How does an antibody grip a short loop between helices, where greasy side chains sit beside charged ones? It has to cover the hydrophobic surface while finding partners for the polar groups it takes away from water. That is the problem posed by this site on a sigma factor from Gammaproteobacteria.

The target sequence: MVLELLEDIARLLEGLKPEVRKVFLMVQCDWLTYKLITKQMGISLRSVERYVAEALYYCSVLRYGANE

The starting antibody Fv: VH: QVQLVQSGGEVKKPGASVKVSCKASGYNRSKGSISWVRQAPGQGLEWMGWIALITGITNYEQKFQGRVTMTTDTSTGTAYMELRSLTSDDTAVYYCARGIKYDDGGQTGMYLAVWGQGTTVTVSS VL: DIQLTQSPDSLAVSLGERATINCKSSQSLFDDYTGYNDLAWYQQKPGQPPKLLIYWGSRLASGVPDRFSGSGSGTDFTLTISSLQAEDVAVYYCQQDYSVPATFGGGTKVDIK

A model of the two together, with the target as the first chain:
Amino acid sequence: MVLELLEDIARLLEGLKPEVRKVFLMVQCDWLTYKLITKQMGISLRSVERYVAEALYYCSVLRYGANE
Amino acid sequence: QVQLVQSGGEVKKPGASVKVSCKASGYNRSKGSISWVRQAPGQGLEWMGWIALITGITNYEQKFQGRVTMTTDTSTGTAYMELRSLTSDDTAVYYCARGIKYDDGGQTGMYLAVWGQGTTVTVSS
Amino acid sequence: DIQLTQSPDSLAVSLGERATINCKSSQSLFDDYTGYNDLAWYQQKPGQPPKLLIYWGSRLASGVPDRFSGSGSGTDFTLTISSLQAEDVAVYYCQQDYSVPATFGGGTKVDIK
């Protein structure tokens, strides 16, 4: 049920930096490995992990920190 | 479960182009990536490249760089592979195959668990 | 690019006997991050697309009989069919997913002796 909203996730994630959002979409929607993402983006594995964690935290703030 | 259905076989002359379609149906049809693999008669499997379905990122084998274009139509769940400047060496069966994330929660490789039926392309003068 | 060399090119094995197929990689396929080897095995019967048998070097894909097993690590990998059945007559391919471009081995044809 909550997952049905994820098809519009790119619009909900507009508050993320473009590179963070792109990495998150590669992981969540394209199922790319972190290793492949490091090569595609020219960033370290630690950066991929950090970007994914940042996106997940942002999503948690949207869920719990929104109005009400 | 996902099924991949490819466009029909084609006969082409040298110098022409071919565009093969691969339509995904079923659950999660718009996610993941599509790889294209070809097989010349009596020969082994040759990886051509892949395309990520949502982000559109492509990676082509160097041999095909400049001759191949892979695209997607996410609204229909269809991937396309166009191969240009055909020669008789391009006579093969062309497969699309979908990587499925085999996983209980960790990052894993993308392995080609679902294959299309193949599209025979014959290039003859 | 990572080259995969399969041996033998062809193999004849009596029904019920063990078949062993080797795949050697030009560089290690061990992924330090995941702890797995990025190697898969496929079976292909005439007129059919390939079928995934093994991934991560040793893990059975869904629906694959347990007479199939994968072993090895780093650069040397083995596909074993513990008791060959008639339906196992096929060509077998290894494939690495360690780096782009993904590459296949040259194939090993397995026949009944």

Numbering is sequential along each chain, and residues not labelled heavy-chain or light-chain are the target's. Every structure and outcome here is a computer prediction, not a laboratory measurement. Each mutant is built on the working design, the best so far, and compared with it. The starting antibody has no reliable modelled pose.

## Mutant 1: Phenylalanine, methionine, aspartate

With heavy-chain Gly32Phe and Ile54Met plus light-chain Tyr98Asp, the antibody is predicted to bind less avidly. Neither version docks convincingly, so contacts cannot explain the decline.

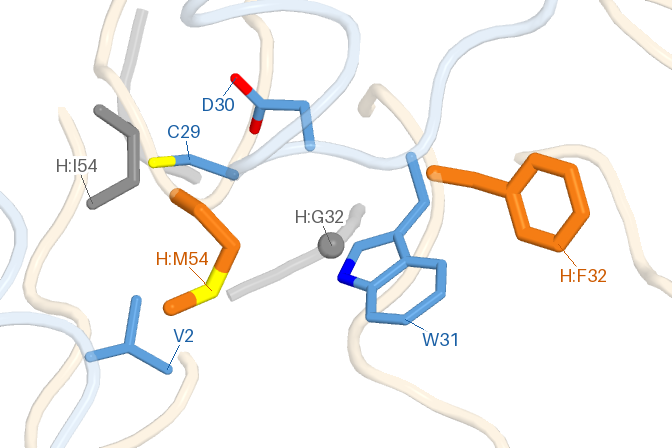
Heavy-chain Ile54Met and Gly32Phe near Cys29, Asp30 and Trp31, with old side chains gray, new ones orange and target residues blue. In every panel, a dashed line is a polar contact in that particular model; the description keeps to bonds found in a majority of the models.

## Mutant 2: Mostly the light chain

If heavy-chain Met110Val and light-chain Asp38Trp and Ser99Gln are applied, predicted binding goes down. Again there is no dependable pose to interpret, and the starting design stays.

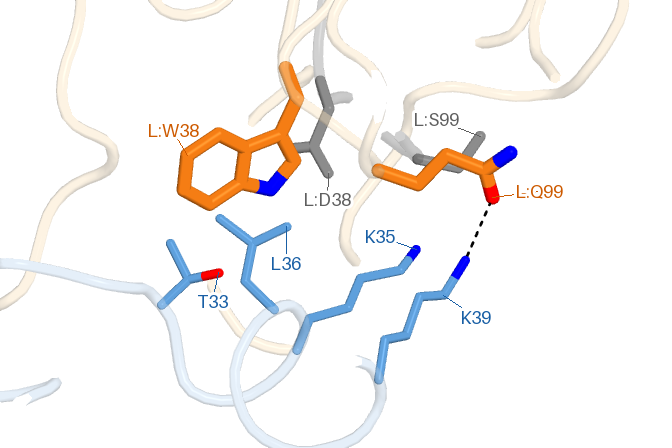
Light-chain Asp38Trp and Ser99Gln near Lys35, Leu36 and Lys39.

## Mutant 3: Trimming CDR-H2

Heavy-chain Ala52Gly and Ile54Val with light-chain Val100Glu push predicted binding upward, and this becomes the working design. A pose emerges: heavy-chain Val54 rests against Cys29 and hydrogen-bonds through its backbone to Asp30, which heavy-chain Gly52 grazes. Light-chain Glu100 lies against Leu36 and Lys39. Smaller side chains may let CDR-H2 approach Asp30, though no mutation is tested alone.

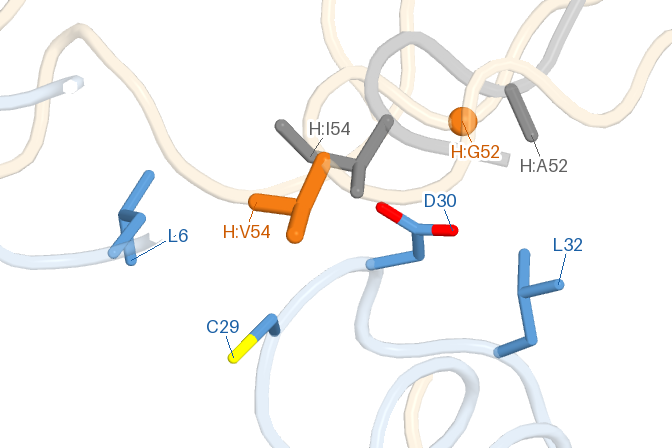
Heavy-chain Ile54Val and Ala52Gly near Cys29 and Asp30.

## Mutant 4: Moving a threonine

The mutant with heavy-chain Asn28Tyr, Thr108Gly and Gly109Thr has about the same predicted affinity and is not kept. The first two positions give up their Trp31 contacts, while the relocated threonine only brushes Thr33. The contacts do not explain why this costs so little.

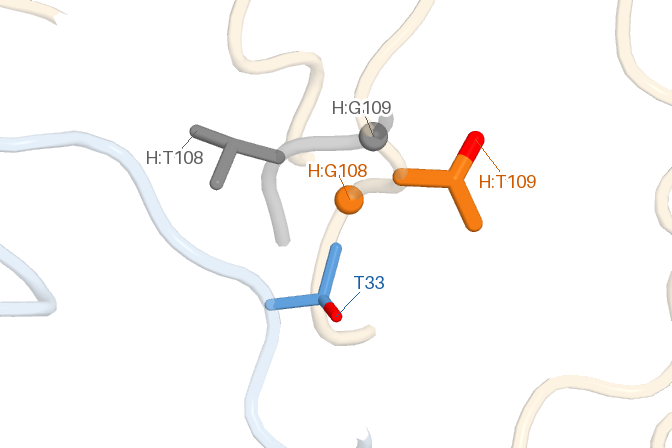
Heavy-chain Thr108Gly and Gly109Thr near Thr33, with the old binder overlaid on the new pose.

## Mutant 5: Two threonines and a leucine

With heavy-chain Leu53Met, Thr58Lys and Thr108Asn, the antibody is expected to bind more avidly, and all three carry forward. The CDR-H2 pair keep their contacts. In CDR-H3, the asparagine still leans on Trp31 but hydrogen-bonds to the backbone of Val27 instead of Trp31. Its longer reach may contribute.

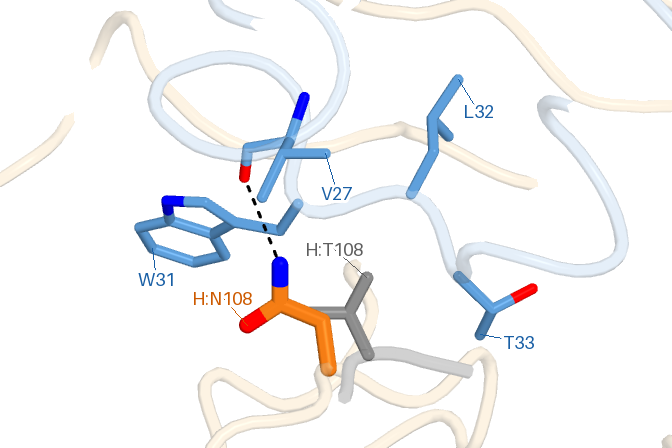
Heavy-chain Thr108Asn near Val27 and Trp31.

## Mutant 6: Methionine and histidine

If heavy-chain Lys31Met and Gly52His are introduced, predicted binding drops sharply, leaving no reliable pose. The original lysine lies against Trp31 and the glycine beside Asp30, where a histidine ring may not fit.

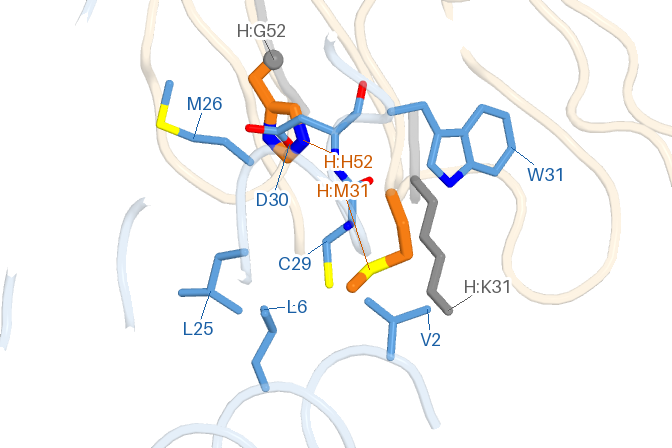
Heavy-chain Lys31Met and Gly52His overlaid on the earlier pose, near Asp30 and Trp31.

## Mutant 7: Rearranging charges

Heavy-chain Val54Gly and Asn59Asp with light-chain Asp31Arg push predicted binding far downward. The glycine loses valine's packing against Leu6 and Cys29, and the arginine replaces a salt bridge to Lys35 with likely repulsion. New salt bridges, from heavy-chain Asp59 to Lys39 and light-chain Asp97 to Lys35, apparently cannot offset these and other losses.

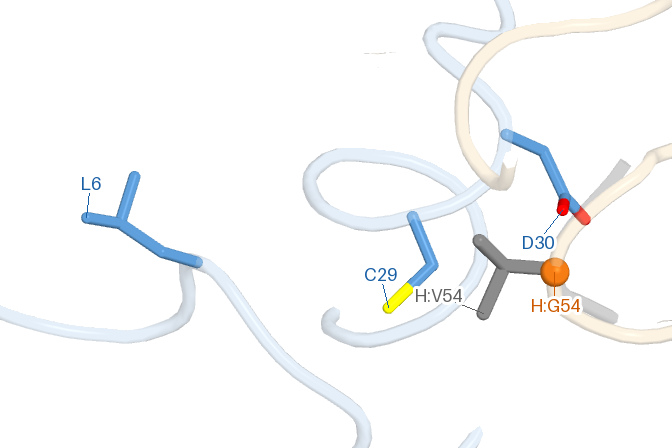
Heavy-chain Val54Gly near Leu6, Cys29 and Asp30.

## Mutant 8: One glycine in, one out

Heavy-chain Ser30Gly and Gly99Asn give a predicted affinity gain, and both are kept. The first removes only a faint contact with Val2. The second turns a glancing Trp31 contact into packing and adds hydrogen bonds to the backbone of Asp30 and Trp31. Heavy-chain Ser33 and Asn108 also gain bonds to the target backbone. An amide, both donor and acceptor, seems well suited to this loop.

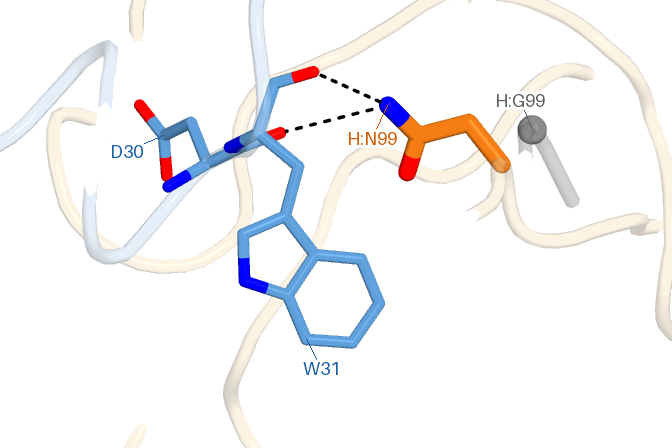
Heavy-chain Gly99Asn near Asp30 and Trp31.

## Mutant 9: Three larger side chains

With heavy-chain Asn28Gln, Gly32Ala and Thr55Tyr, the antibody is predicted to bind far less avidly, and its pose becomes uncertain. In the working design, the asparagine touches Trp31, the glycine bonds backbone to backbone with Cys29, and the threonine fits against Leu25 and Met26 while bonding to Asp30. Added bulk may disrupt this close fit.

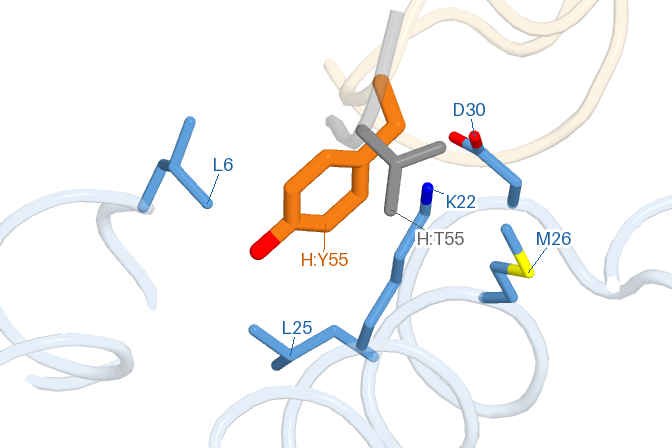
Heavy-chain Thr55Tyr near Leu25, Met26 and Asp30.

## Mutant 10: Branched hydrocarbons

If heavy-chain Gly32Ile, Met53Leu and Arg98Leu are applied, predicted binding falls steeply, with no settled pose. Heavy-chain Leu53 docks in earlier designs, so likelier causes are crowding beside Cys29 or removing the arginine that lies against Trp31.

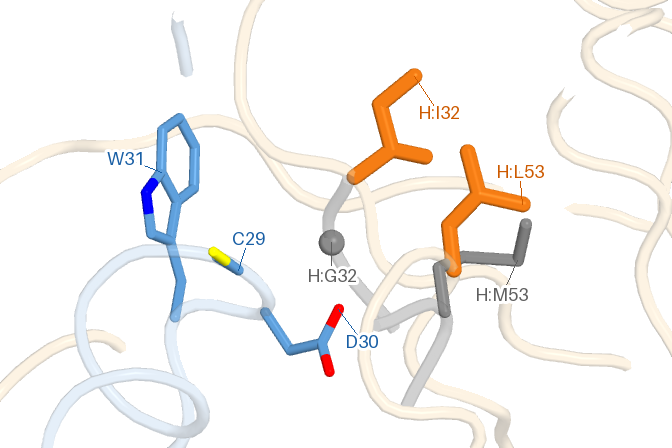
Heavy-chain Gly32Ile and Met53Leu near Cys29, Asp30 and Trp31.

## Mutant 11: Around Cys29 and Asp30

Heavy-chain Gly32Leu, Gly52Tyr and Val54Lys drive predicted binding sharply downward, and no clear pose survives. Both glycines normally sit right against the target, so their replacements may clash. The lysine also brings charge where valine meets hydrophobic Leu6 and Cys29.

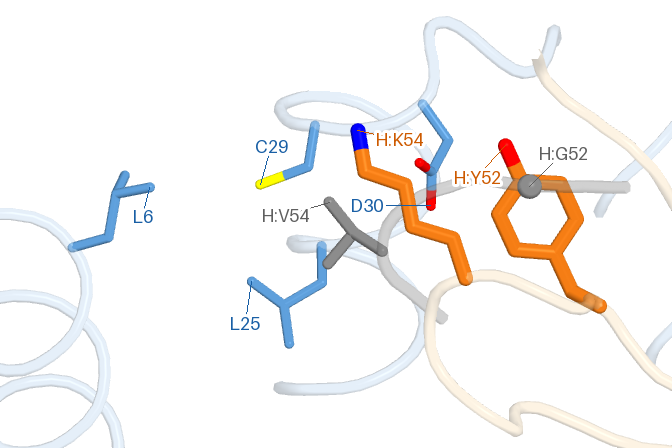
Heavy-chain Val54Lys and Gly52Tyr near Leu6, Cys29 and Asp30.

## Mutant 12: Hydrophobic swaps in three loops

Heavy-chain Gly32Met and Ile100Phe plus light-chain Tyr98Leu bring a large predicted affinity loss and an uncertain pose. The original residues respectively bond to Cys29, graze Trp31 and bond to Lys35. Replacing heavy-chain Gly32 is a recurring suspect, although it never changes alone.

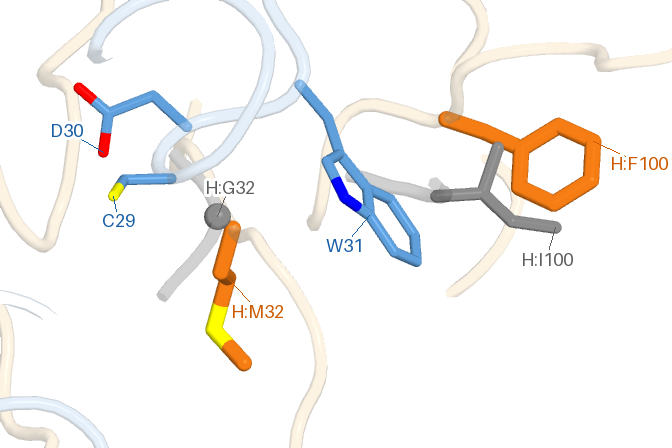
Heavy-chain Gly32Met and Ile100Phe near Cys29 and Trp31.

## Mutant 13: Tryptophan and glutamate in CDR-H3

With heavy-chain Lys101Trp and Gly109Glu, the antibody is expected to bind less avidly. The tryptophan contacts Trp31, as the lysine already does, and the glutamate only skims Thr33. Heavy-chain Asn99 loses its bond to the Asp30 backbone, which may explain the decline.

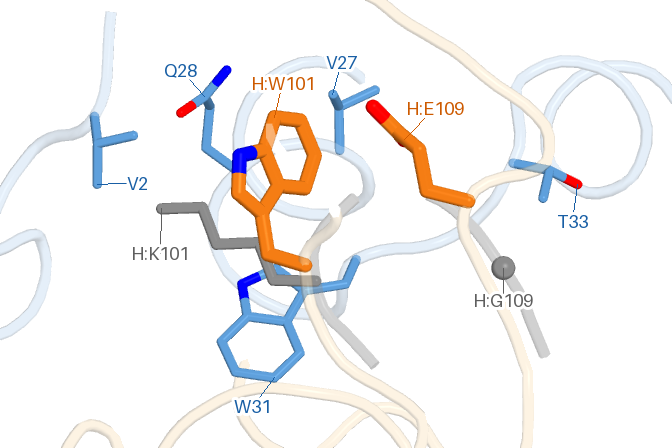
Heavy-chain Lys101Trp and Gly109Glu near Trp31 and Thr33.

## Mutant 14: Trading rings and amides

If heavy-chain Asn108Phe and Gly109Glu join light-chain Tyr33Asn, predicted binding goes down. Phenylalanine rests on Val27 and Trp31 but cannot reproduce asparagine's bonds to the target backbone, and heavy-chain Asn99 again loses its Asp30 bond. The light-chain asparagine keeps Leu45 but lacks tyrosine's contact with Tyr34 and hydrogen bond to Glu49.

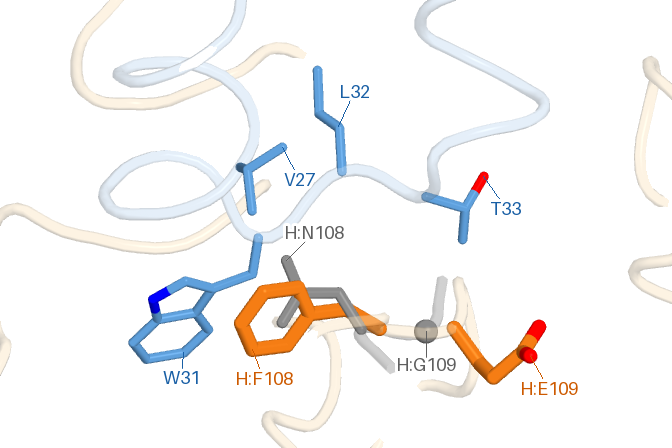
Heavy-chain Asn108Phe and Gly109Glu near Val27, Trp31 and Thr33.

## Mutant 15: Two hydroxyls and a charge

Heavy-chain Thr55Gly with light-chain Asp31Asn and Tyr33Val pushes predicted binding far downward. The glycine keeps a backbone bond to Asp30 but loses threonine's packing and side-chain hydrogen bond. The light-chain mutations forfeit a Lys35 salt bridge and the contacts with Tyr34, Leu45 and Glu49. Other heavy-chain contacts also disappear, so the cost is probably shared.

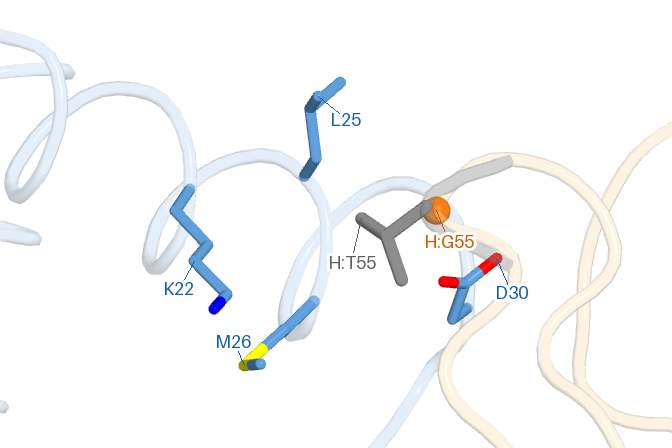
Heavy-chain Thr55Gly near Leu25, Met26 and Asp30.

## Mutant 16: Neighbours in CDR-H1

Heavy-chain Lys31Val and Gly32Asp produce a large predicted affinity loss, without a credible pose. Valine may not reach Trp31 as lysine does, while aspartate would put bulk beside Cys29 and negative charge near Asp30.

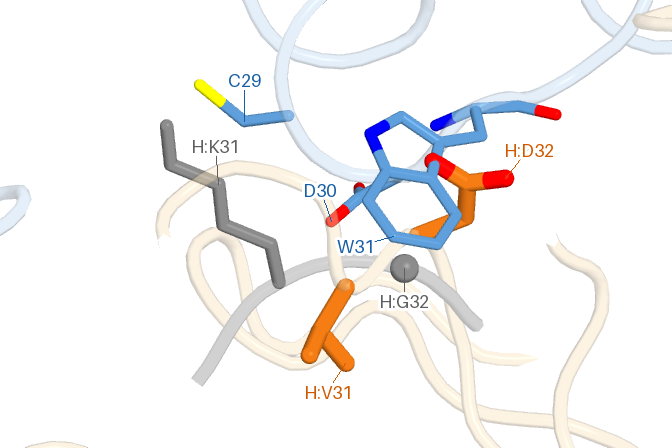
Heavy-chain Lys31Val and Gly32Asp overlaid on the earlier pose, near Cys29, Asp30 and Trp31.

## Mutant 17: Redistributing bulk

With heavy-chain Val54Leu, Ile57Ala and Met110Ser, the antibody is predicted to bind more avidly, making this the working design. The leucine exchanges Leu6 for Leu25 while keeping Cys29 and the Asp30 bond. The alanine releases Lys22 and Met26 but retains Gln40, and the serine loosens contact with Leu36. Heavy-chain Lys58 gains a backbone bond to Gln40, while heavy-chain Ser33 loses its side-chain bond to Asp30. CDR-H2 may sit more comfortably, but these mixed changes offer no clear explanation.

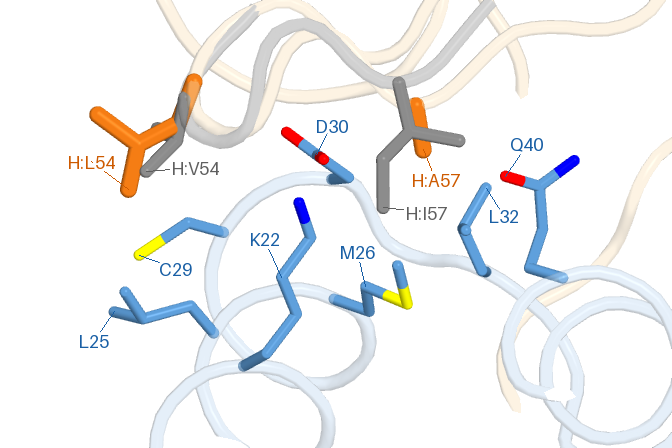
Heavy-chain Val54Leu and Ile57Ala near Leu25, Cys29 and Gln40.

## Mutant 18: Changing charge in three loops

If heavy-chain Lys31Trp and Thr55Asp and light-chain Glu100Asn are applied, predicted binding plunges and the pose becomes unreliable. The original residues contact Trp31, Asp30 and Leu36, respectively. Turning a hydrogen-bond partner of Asp30 into another carboxylate is one plausible cause.

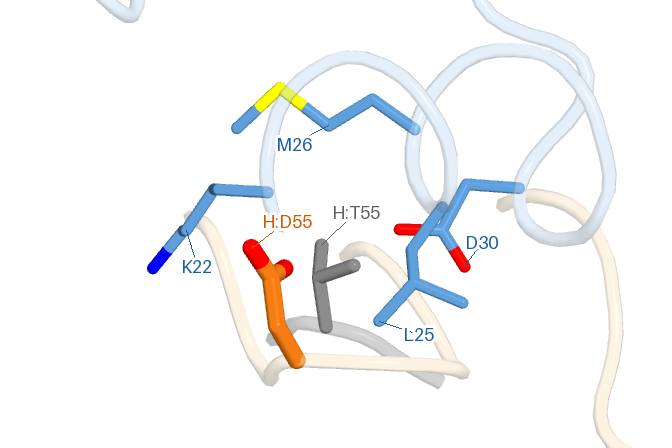
Heavy-chain Thr55Asp overlaid on the earlier pose, near Leu25, Met26 and Asp30.

## What this target wants

The best design overall is mutant 17, which also inherits the mutations of mutants 3, 5 and 8. Its predicted binding is far better than the starting antibody's, and its interface is modelled with confidence.

The final sequence: VH: QVQLVQSGGEVKKPGASVKVSCKASGYNRGKGSISWVRQAPGQGLEWMGWIGMLTGAKNYEQKFQGRVTMTTDTSTGTAYMELRSLTSDDTAVYYCARNIKYDDGGQNGSYLAVWGQGTTVTVSS VL: DIQLTQSPDSLAVSLGERATINCKSSQSLFDDYTGYNDLAWYQQKPGQPPKLLIYWGSRLASGVPDRFSGSGSGTDFTLTISSLQAEDVAVYYCQQDYSEPATFGGGTKVDIK

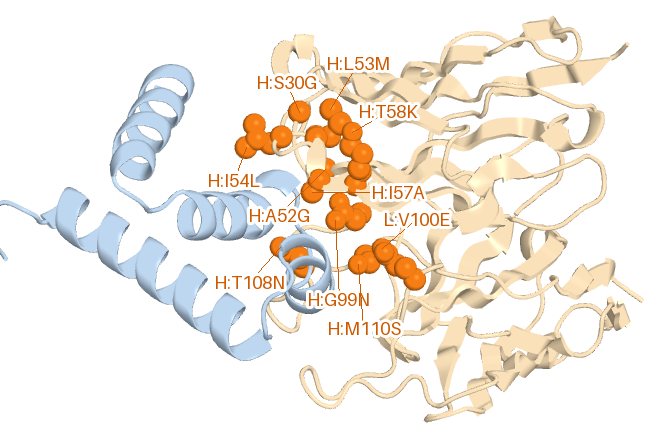
The final complex, with the target pale blue, the binder pale orange and side chains that differ from the start as orange spheres.

The predictions favor a close, hydrogen-bonded grip around Cys29, Asp30 and Trp31. On the heavy chain, that means glycine at 32 and 52, a modest hydrophobic side chain such as leucine at 54, and threonine at 55 to partner Asp30. Heavy-chain asparagines at 99 and 108 bond to the target backbone and join heavy-chain Asn28, Lys31, Arg98 and Lys101 in surrounding Trp31.

Farther along the target, the favored design pairs light-chain Asp31 and Asp38 with Lys35, lays light-chain Glu100 against Leu36, and uses light-chain Tyr33 to cover Tyr34 and Leu45 while bonding to Glu49.

Because mutations always arrive together, these individual preferences remain inferences. Still, the predictions argue against enlarging those two glycines, placing like charges beside Asp30 or Lys35, and trading the final design's hydrogen-bonding side chains for purely hydrophobic ones.